Target, META domain-containing protein from Mesonia: MKNIGLVLIVMVFSVFGCKSPKEAVAELQSGKYDIVSINGEEIDDKAQVDINFNTEASRVTGSAGCNKYTASYTVENGMLEVKQAAVTKMSCMFMSIETQFLKAMSQVKSYKYKEDMILLLDENKNVILKGKK
Starting binder, a 70-residue minibinder: GKTARLYIYRFSDGLEIEVEIYEENGEKESDFFIYDNEPPEDEEEFLKNIKFMIKEEYPDIEFEEIDEDN

Co-folded model of the target and the binder:
Amino acid sequence: MKNIGLVLIVMVFSVFGCKSPKEAVAELQSGKYDIVSINGEEIDDKAQVDINFNTEASRVTGSAGCNKYTASYTVENGMLEVKQAAVTKMSCMFMSIETQFLKAMSQVKSYKYKEDMILLLDENKNVILKGKK
Amino acid sequence: GKTARLYIYRFSDGLEIEVEIYEENGEKESDFFIYDNEPPEDEEEFLKNIKFMIKEEYPDIEFEEIDEDN
């Protein structure tokens, strides 16, 4: 094999160096996502369930349907754990959705990004929450 | 600015926080309750999370805590 071929391989490898293993876990980013499904079922968008991540404070806030909520979280290498939430004390027509959402949030163990969505997964890698930007 | 007054009530099975929002003129604008179904492992962090949520709506608010366990 010629030395020119070796140099070309090195150059191609260097260019494809930006092509790091795509299984590398994307860092969690601050931002708001509107929840569109819980445990595989679409929810009524009038419930206005959302998740607002603040990565500087390691906190999540939002609307769970009837109530506002806040919680701390920890994140490490794509693993995400949402701690106990503090929730306001109101009732409305979306309490069933709210109960399902808060339960799903307590079961989150990891996340992944897909297009303009965040997928939150349980310990068995089932997608339990889908959020859209 | 506005003031948030937080009353801390401790029960054997949980924690309840009453929040009162006061205008600059001293009039109460609103109140509401925040609770959990079980005592938090870190009460100080739990209270900081509540204050964080309130500041999202009222960025310049001041806090006053009133511990009812006297």
């Amino acid at each position: 094999m010629k030395n020119i071929g070796l140099v070309l391989i090195v150059m191609v490898f260097s260019v494809f160096g930006c092509k790091s293993p795509k299984e590398a876990v994307a860092e969690l980013q601050s931002g708001k996502y509107d929840i569109v499904s819980i445990n595989g079922e679409e929810i009524d968008d009038k419930a206005q369930v959302d998740i607002n991540f603040n990565t500087e404070a390691s906190r999540v806030t939002g609307s769970a349907g009837c109530n506002k909520y806040t919680a701390s979280y920890t994140v490490e290498n794509g693993m995400l754990e949402v701690k106990q939430a503090a929730v306001t004390k109101m009732s409305c027509m979306f309490m069933s959705i709210e109960t399902q959402f808060l339960k799903a949030m307590s079961q989150v163990k990891s996340y992944k990004y897909k297009e303009d969505m965040i997928l939150l997964l349980d310990e068995n890698k089932n997608v339990i929450l889908k959020g859209k930007k | 600015g506005k003031t948030a007054r937080l009353y801390i009530y401790r029960f054997s099975d949980g924690l309840e926080i009453e929040v009162e929002i006061y205008e600059e003129n001293g009039e109460k604008e609103s109140d509401f309750f925040i609770y959990d179904n079980e005592p938090p492992e870190d009460e100080e962090e739990f209270l900081k999370n509540i204050k964080f949520m309130i500041k999202e709506e009222y960025p310049d608010i001041e806090f006053e805590e009133i511990d009812e366990d006297n």

The structures and the verdicts on binding below were all computed; none has been checked at the bench.

## Trial 1: K48→E

The parent here was the starting design. Its K48, on helix 1 of the binder, came only marginally near the target's R59. The swap put a negative side chain where a positive one had been.

Summed up in a word, the prediction for K48→E was "better", and the swap was carried forward. E48 made no more contact than K48 had, still sitting at the fringe of R59. The likely reason is charge: a lysine near an arginine is mildly repelled, while a glutamate is attracted.

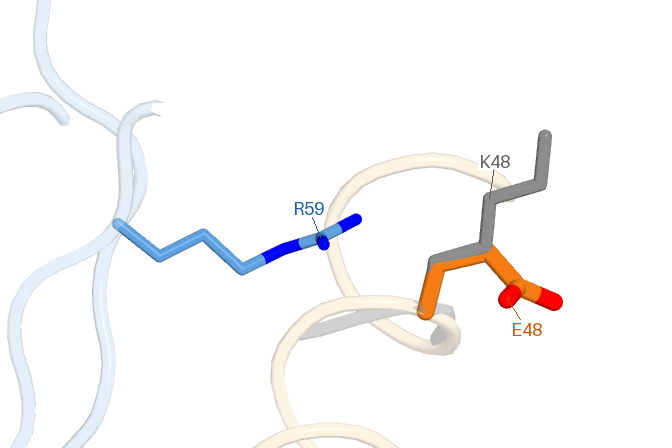
K48→E on the binder near the target's R59, with the old side chain in gray, the new one in orange and the target in blue. Throughout, dashed lines are the polar contacts of just the one model drawn; a bond that most other predictions lack is treated as absent in the text.

## Trial 2: F52→E with M53→F

Both residues sat on helix 1. F52 lay against the target's N54, A57, R59 and T61, and its neighbor M53 covered K68, Y69 and T70. The double swap placed a charge at 52 and an aromatic ring at 53.

With the parent as the baseline, the pair was predicted to lower affinity for the target by a wide margin, so the parent stayed. The model gave no dependable placement for either new side chain, so there were no new contacts to read. A charged E52 in place of a large nonpolar ring may have been costly, but the two swaps came together and the loss can't be divided between them.

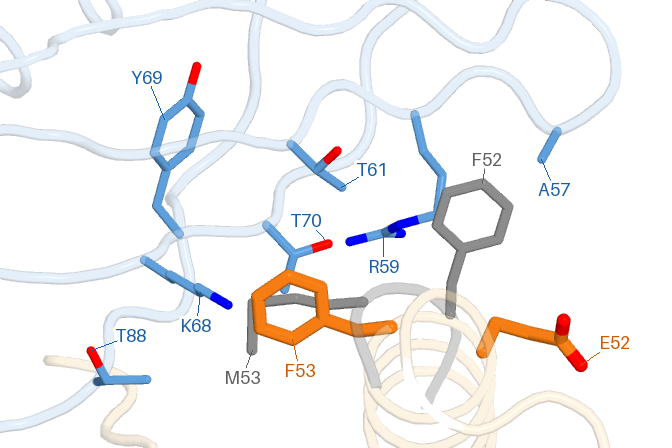
F52→E and M53→F on the binder, with the target's A57, R59, T61, K68, Y69, T70 and T88.

## Trial 3: I34→T with P39→R

I34, on strand 3, packed against the target's A86, V87 and T88. P39, in the loop that follows, only grazed Q84. The swaps made 34 smaller and more polar, and gave 39 a long positive chain.

The model predicted weaker binding for the pair, and the parent was kept. Neither new residue was positioned reliably enough to list contacts. Threonine offers less nonpolar surface than isoleucine, which may have hurt at 34, though this trial couldn't separate that from any effect of R39.

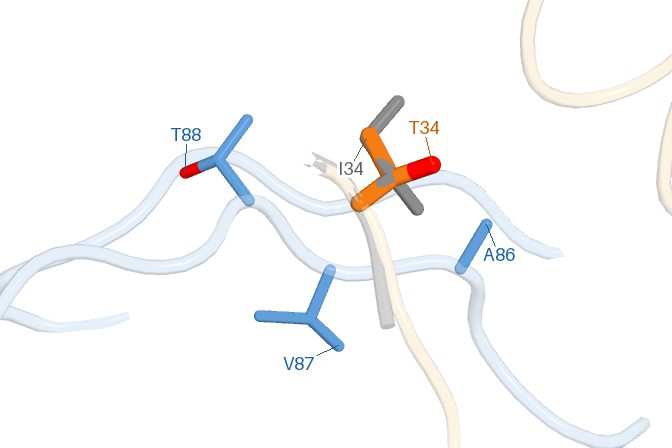
I34→T on the binder, facing the target's A86, V87 and T88.

## Trial 4: F52→V with E56→K

F52 still lay over N54, A57, R59 and T61 of the target. One helical turn on, E56 hydrogen-bonded to T61 and packed against it. The swaps shrank the first side chain and reversed the charge of the second.

Compared with the parent, the double swap was predicted to reduce affinity for the target greatly. It was dropped. Once more the model left the new contacts unresolved. Valine is much smaller than phenylalanine and has no ring, so lost coverage is a plausible part of the story, but the share owed to K56 is unknown.

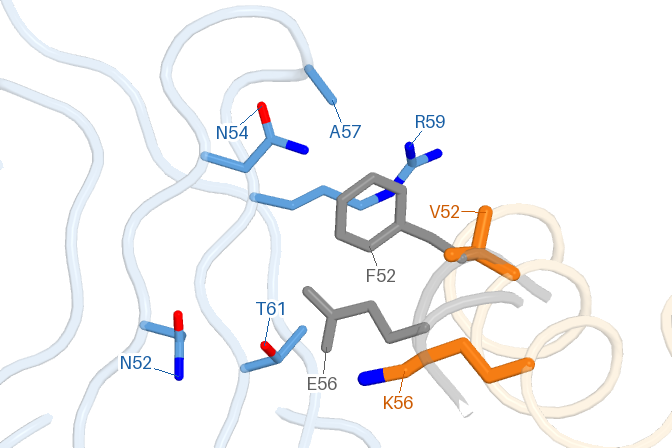
F52→V and E56→K on the binder, with the target's N52, N54, A57, R59 and T61.

## Trial 5: D36→L

D36, near the end of strand 3, hydrogen-bonded to the target's Q84 and packed on it. Leucine would give up the charge and the hydrogen bond for a nonpolar chain.

D36→L was expected to improve binding, and by a large step; it became part of the parent. L36 still packed on Q84. Around it, the side chain of E38 took up a hydrogen bond to Q84 in place of the one its backbone had made, and also packed there, while the backbone of P39 added another. Leucine probably suited the spot because it could rest on Q84 without burying a charge.

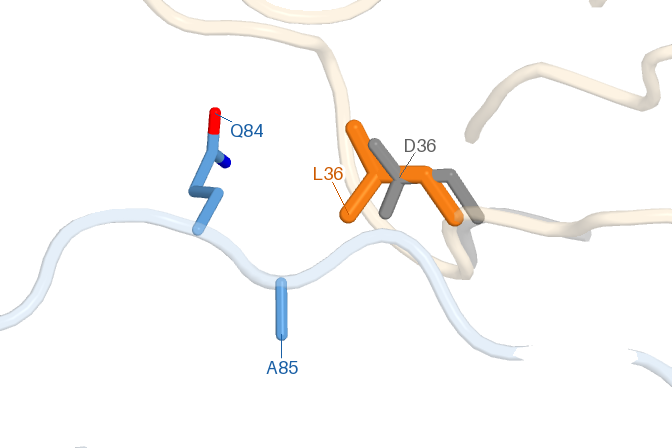
D36→L on the binder, beside the target's Q84 and A85.

## Trial 6: E45→D with F46→M

On helix 1, E45 formed a salt bridge with the target's K83, hydrogen-bonded to S72 and packed on it. F46 packed on A86. The swaps shortened the acid and replaced the ring with a flexible nonpolar chain.

The double variant's predicted affinity probably rose above the parent's, a plain gain, and both swaps were carried forward. D45 kept the hydrogen bond to S72 but now paired with R59 instead of K83. M46 reached Q84 as well as A86, and E56 gained a hydrogen bond to N52. Both positions kept their general character, acidic and nonpolar; which swap brought the gain was not resolved.

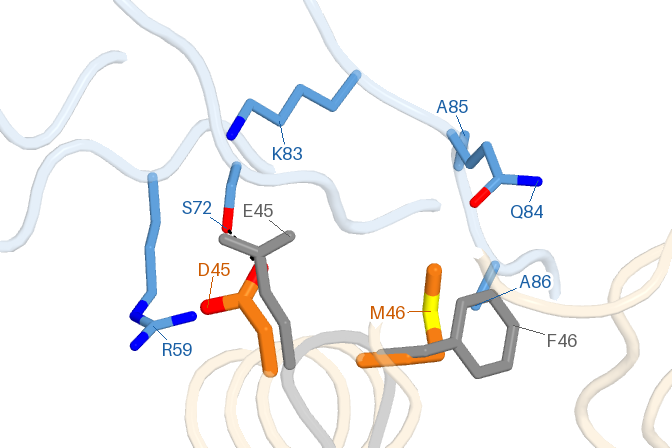
E45→D and F46→M on the binder, with the target's R59, S72, K83, Q84, A85 and A86.

## Trial 7: M53→E

M53 by now packed on four target residues: T61, K68, Y69 and T70. This swap tested a negative charge there, with nothing else altered.

In a word, the prediction was "worse", and heavily so. The parent stood. No trustworthy contacts could be assigned to E53. The likely cause is the loss of a nonpolar chain from a packed surface; the nearby K68 evidently did not make up for it in the model.

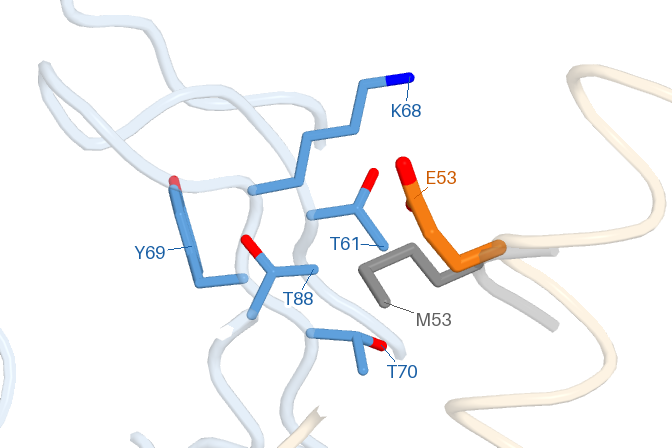
M53→E on the binder, with the target's T61, K68, Y69, T70 and T88.

## Trial 8: L36→R

L36, carried since trial 5, packed on the target's Q84. Arginine would be longer and positively charged.

Against the parent as baseline, L36→R was predicted to lower affinity for the target by a large amount, and it was not kept. R36 held on to Q84 and even gained a hydrogen bond to the backbone of A85. Meanwhile Y35 lost its packing on V87 and T88, and E38 no longer packed on Q84. As with D36, a charge seemed to fit this position less well than a nonpolar chain, even with an added hydrogen bond.

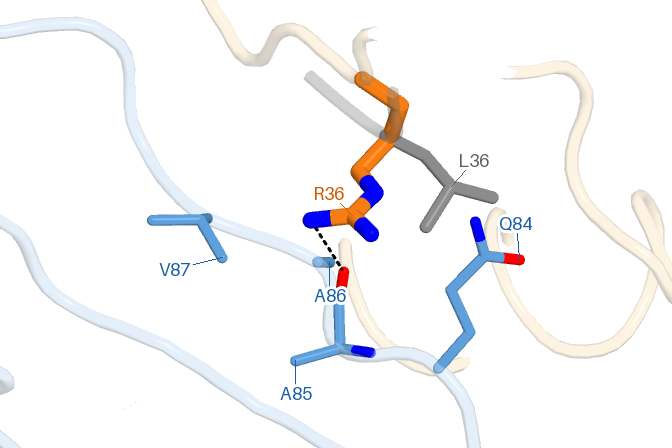
L36→R on the binder, with the target's Q84, A85, A86 and V87.

## Trial 9: E38→M

E38, in the loop after strand 3, used its side chain to hydrogen-bond to the target's Q84 and also packed on it. Methionine could pack but could not make that side-chain bond.

The swap was predicted to make binding weaker, so the parent went on unchanged. M38 packed on Q84 and bonded to it through its backbone, but the backbone bonds from P39 and E41 to Q84 disappeared, as did E41's packing. L36 picked up A86. The loss of a polar partner for the polar Q84 is the probable reason.

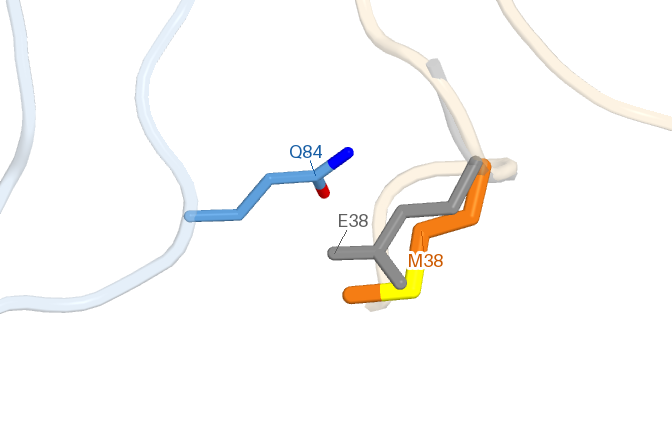
E38→M on the binder, next to the target's Q84.

## Trial 10: F33→W with Y35→N

Both residues paired backbone to backbone with the target, F33 with K89 and Y35 with V87. F33 also packed on K89, and Y35 on V87, T88 and K89. The swaps enlarged one ring and removed the other.

Relative to the parent, the pair was predicted to reduce affinity for the target, and it was set aside. Both backbone pairings survived, and W33 still packed on K89. N35 kept only K89, losing V87 and T88. The smaller, polar asparagine probably covered too little, though W33 was never tested apart from it.

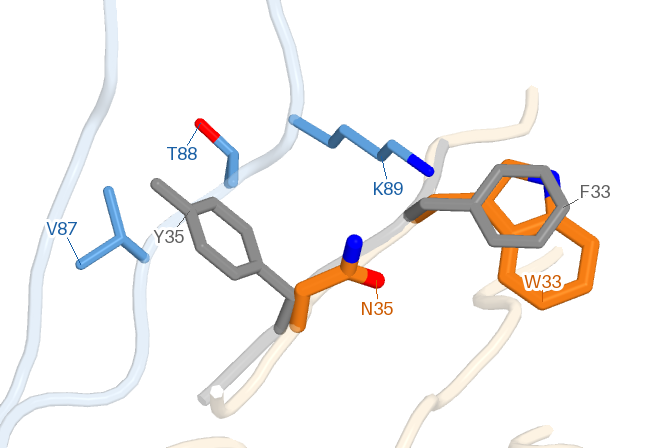
F33→W and Y35→N on the binder, with the target's V87, T88 and K89.

## Trial 11: F32→E

F32, on strand 3, packed on the target's T88. Glutamate would trade the ring for a negative charge.

F32→E was expected to weaken binding severely, and the parent remained. E32 did find a salt bridge with K68, but T88 lost its cover from both residue 32 and Y35, and Y35 also left V87. The new charge pair apparently did not repay the loss of nonpolar packing.

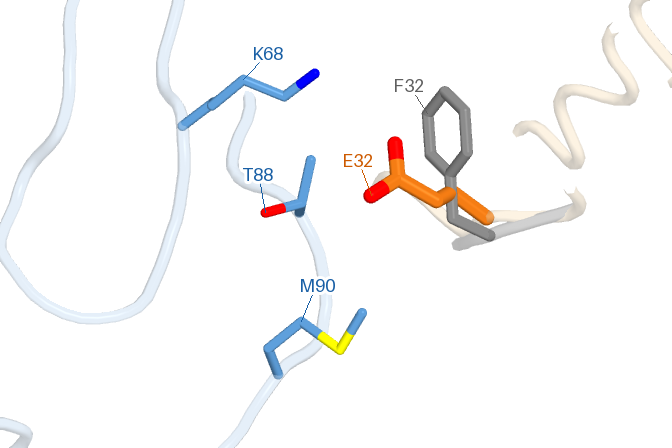
F32→E on the binder, with the target's K68, T88 and M90.

## Trial 12: D45→Y

D45, from trial 6, held a salt bridge with the target's R59 and a hydrogen bond to S72. Tyrosine would bring bulk and a ring but no charge.

The variant's predicted affinity probably sank below the parent's, and the aspartate stayed. Y45 packed on S72 and did nothing else; E38's side-chain bond to Q84 and P39's backbone bond were lost too. Losing the negative partner for R59 is the simplest explanation.

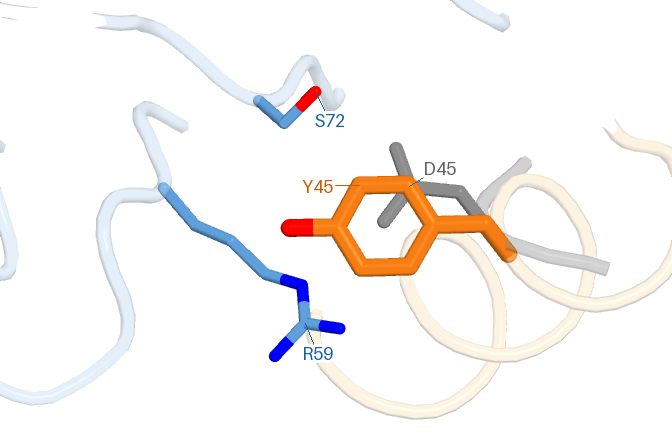
D45→Y on the binder, with the target's R59 and S72.

## Trial 13: L36→R with E41→Q

This repeated the arginine of trial 8 and added a swap in the loop, where E41 packed on the target's Q84 and bonded to it through its backbone. Glutamine would keep the size and drop the charge.

"Worse" was again the one-word prediction, by a large margin, and the parent held. R36 made the same contacts as before, on Q84 and the backbone of A85. Q41 kept its backbone bond but not its packing. Since R36 alone had already been predicted to do great harm, this trial says little about Q41.

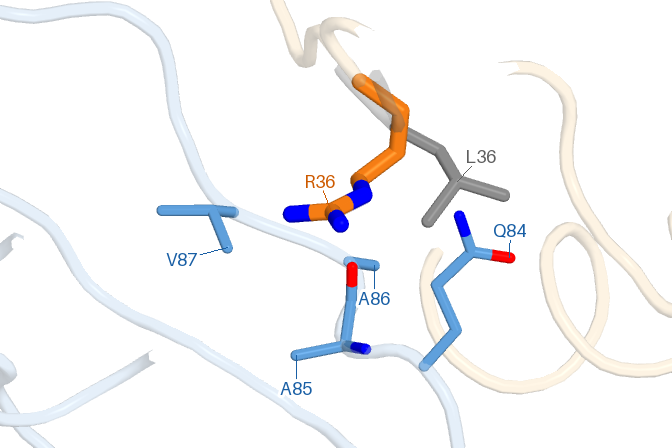
L36→R on the binder, with the target's Q84, A85, A86 and V87.

## Trial 14: L36→I with F52→M

L36 packed on the target's Q84, and F52 covered N54, A57, R59 and T61. Both swaps stayed nonpolar, changing shape at 36 and removing the ring at 52.

Measured against the parent, the pair was predicted to lower affinity for the target, and neither swap was kept. I36 touched A86 as well as Q84, but M52 kept only R59. The shrunken contact at 52 points to the missing ring, without proving that I36 was harmless.

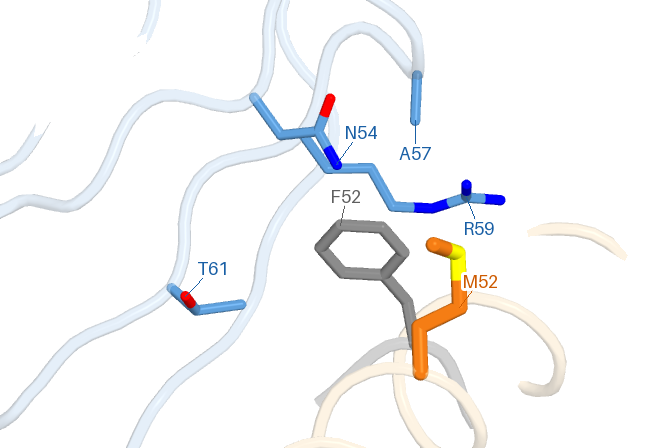
F52→M on the binder, with the target's N54, A57, R59 and T61.

## Trial 15: N49→I

N49, mid-helix, hydrogen-bonded to the target's R59 and S72, made a backbone bond to T70, and packed on T70, A71 and S72. Isoleucine would keep the packing but offer no polar group.

The prediction was that N49→I made binding weaker, so the asparagine stayed. I49 packed on R59, T70, A71 and S72, yet every hydrogen bond from this position was gone. More packing evidently did not compensate for leaving polar neighbors without a partner.

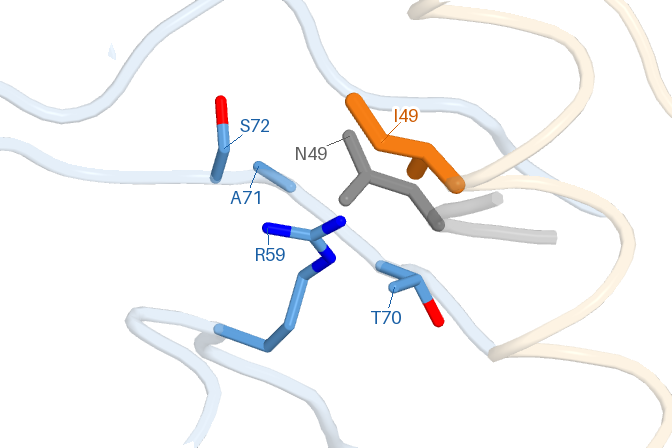
N49→I on the binder, with the target's R59, T70, A71 and S72.

## Trial 16: I34→A

I34 packed on A86, V87 and T88 of the target. Alanine tested the position with most of the side chain removed.

Next to the parent, I34→A was predicted to reduce affinity for the target greatly, and it was rejected. A34 had only faint contact with V87 and T88. M46 and M53 gained A85 and T88, but Y35 lost V87, and E38 and E41 lost their packing on Q84. The likely reason is size: alanine was too small to fill the space.

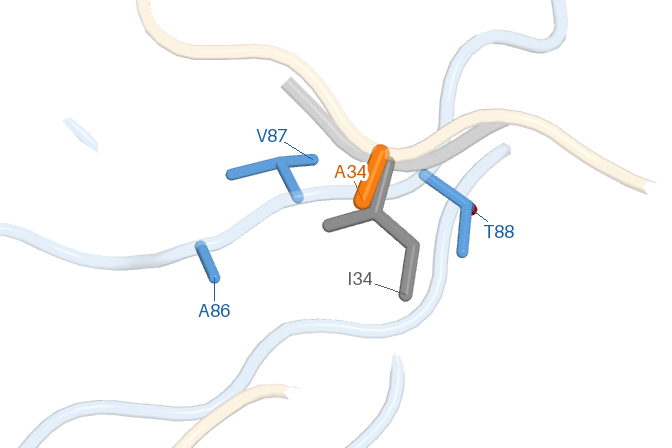
I34→A on the binder, with the target's A86, V87 and T88.

## Trial 17: S30→I

S30, at the start of strand 3, had no lasting contact with the target. The swap made it larger and nonpolar.

S30→I was expected to leave binding as it was, and the parent was retained. I30 found no lasting contact either, which fits a position outside the interface.

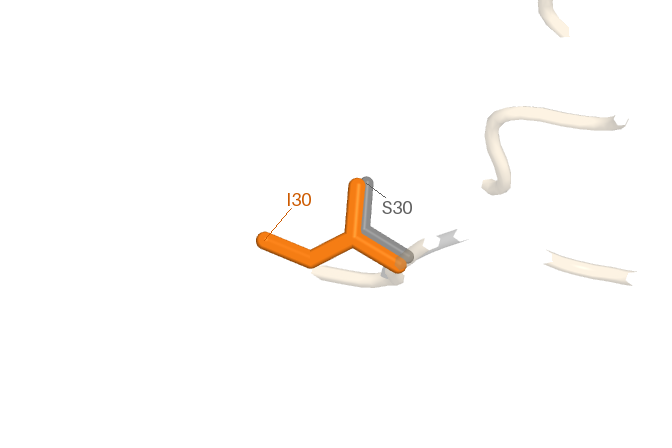
S30→I on the binder, with no target residue close enough to be drawn.

## Trial 18: N49→S

The parent's N49 still had its hydrogen bonds to the target's R59 and S72, its backbone bond to T70, and its packing on T70, A71 and S72. Serine is shorter but still polar.

The predicted affinity of the N49→S variant probably rose above the parent's, a plain gain, and serine was carried forward. S49 kept the bonds to R59 and T70, bonded to the backbone of S72, and packed on T70 and A71. D45 added a backbone bond to R59. A small polar residue evidently suited this spot, though the contacts don't fully show why it should surpass asparagine.

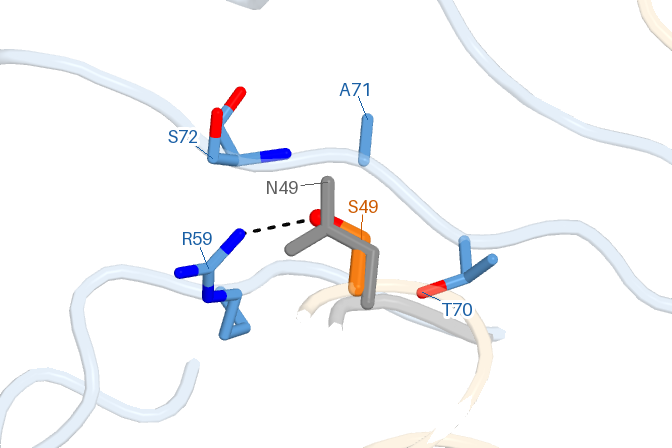
N49→S on the binder, with the target's R59, T70, A71 and S72.

## Trial 19: I34→L

In this parent I34 packed on the target's A86 and V87. Leucine has the same size and nonpolar character, with its branch placed differently.

The one-word prediction was "neutral", and isoleucine stayed. L34 packed on A86, V87 and T88, and M46 gained A85, while M53 lost K68 and Y69. Similar bulk probably explains the similar result.

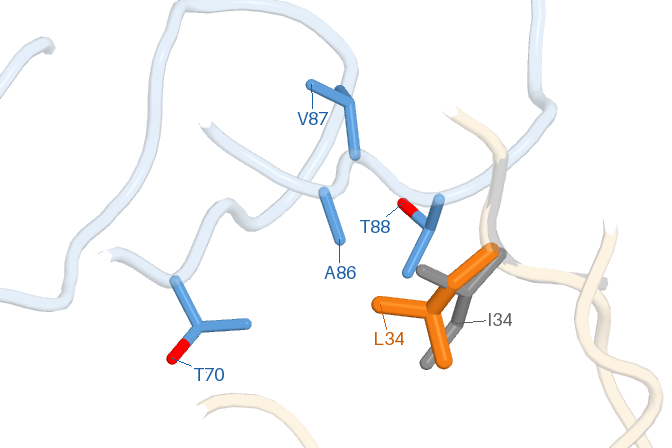
I34→L on the binder, with the target's T70, A86, V87 and T88.

## Where the design ended

The best design was the parent set in trial 18, carrying K48→E, D36→L, E45→D, F46→M and N49→S. It was predicted to bind far better than the starting design.

Final binder: GKTARLYIYRFSDGLEIEVEIYEENGEKESDFFIYLNEPPEDEEDMLESIKFMIKEEYPDIEFEEIDEDN

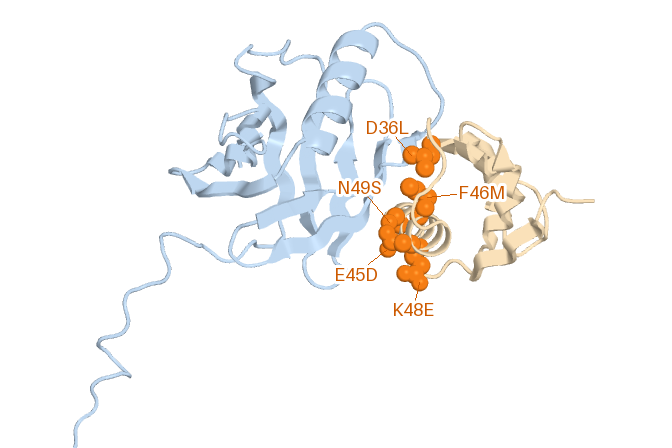
The whole final complex, with the target in pale blue, the binder in pale orange, and the side chains that differ from the start as orange spheres.

## What this target wants from a binder

The predictions favor a strand that pairs with the target's edge at V87 and K89, backed by a helix lying over R59, T61 and K68 to S72.

On the strand, position 34 wants a medium-sized nonpolar chain: isoleucine and leucine were level, and alanine fell far behind. Position 36 favors leucine over either charge tested; isoleucine remains unsettled because it was tried only alongside F52→M. F32 is best left nonpolar, since glutamate was costly despite its salt bridge. Y35 appears to matter for covering V87 and T88, but was tested only together with F33→W.

On the helix, M53 should stay nonpolar. F52 looks like a place for a large aromatic ring, as every design without it was predicted to do worse, though always with a second swap present. Near R59, negative charge is favored: E48 beat lysine, and D45 beat tyrosine. Position 49 wants a small polar residue, serine ahead of asparagine, and not a nonpolar one. In the loop, E38 is worth keeping for its side-chain bond to Q84.

Above all, the predictions warn against putting charges into the nonpolar packing at 32, 36 and 53, even where a new polar contact seems within reach. Changes at P39, E41 and E56 were never isolated, so their roles remain open.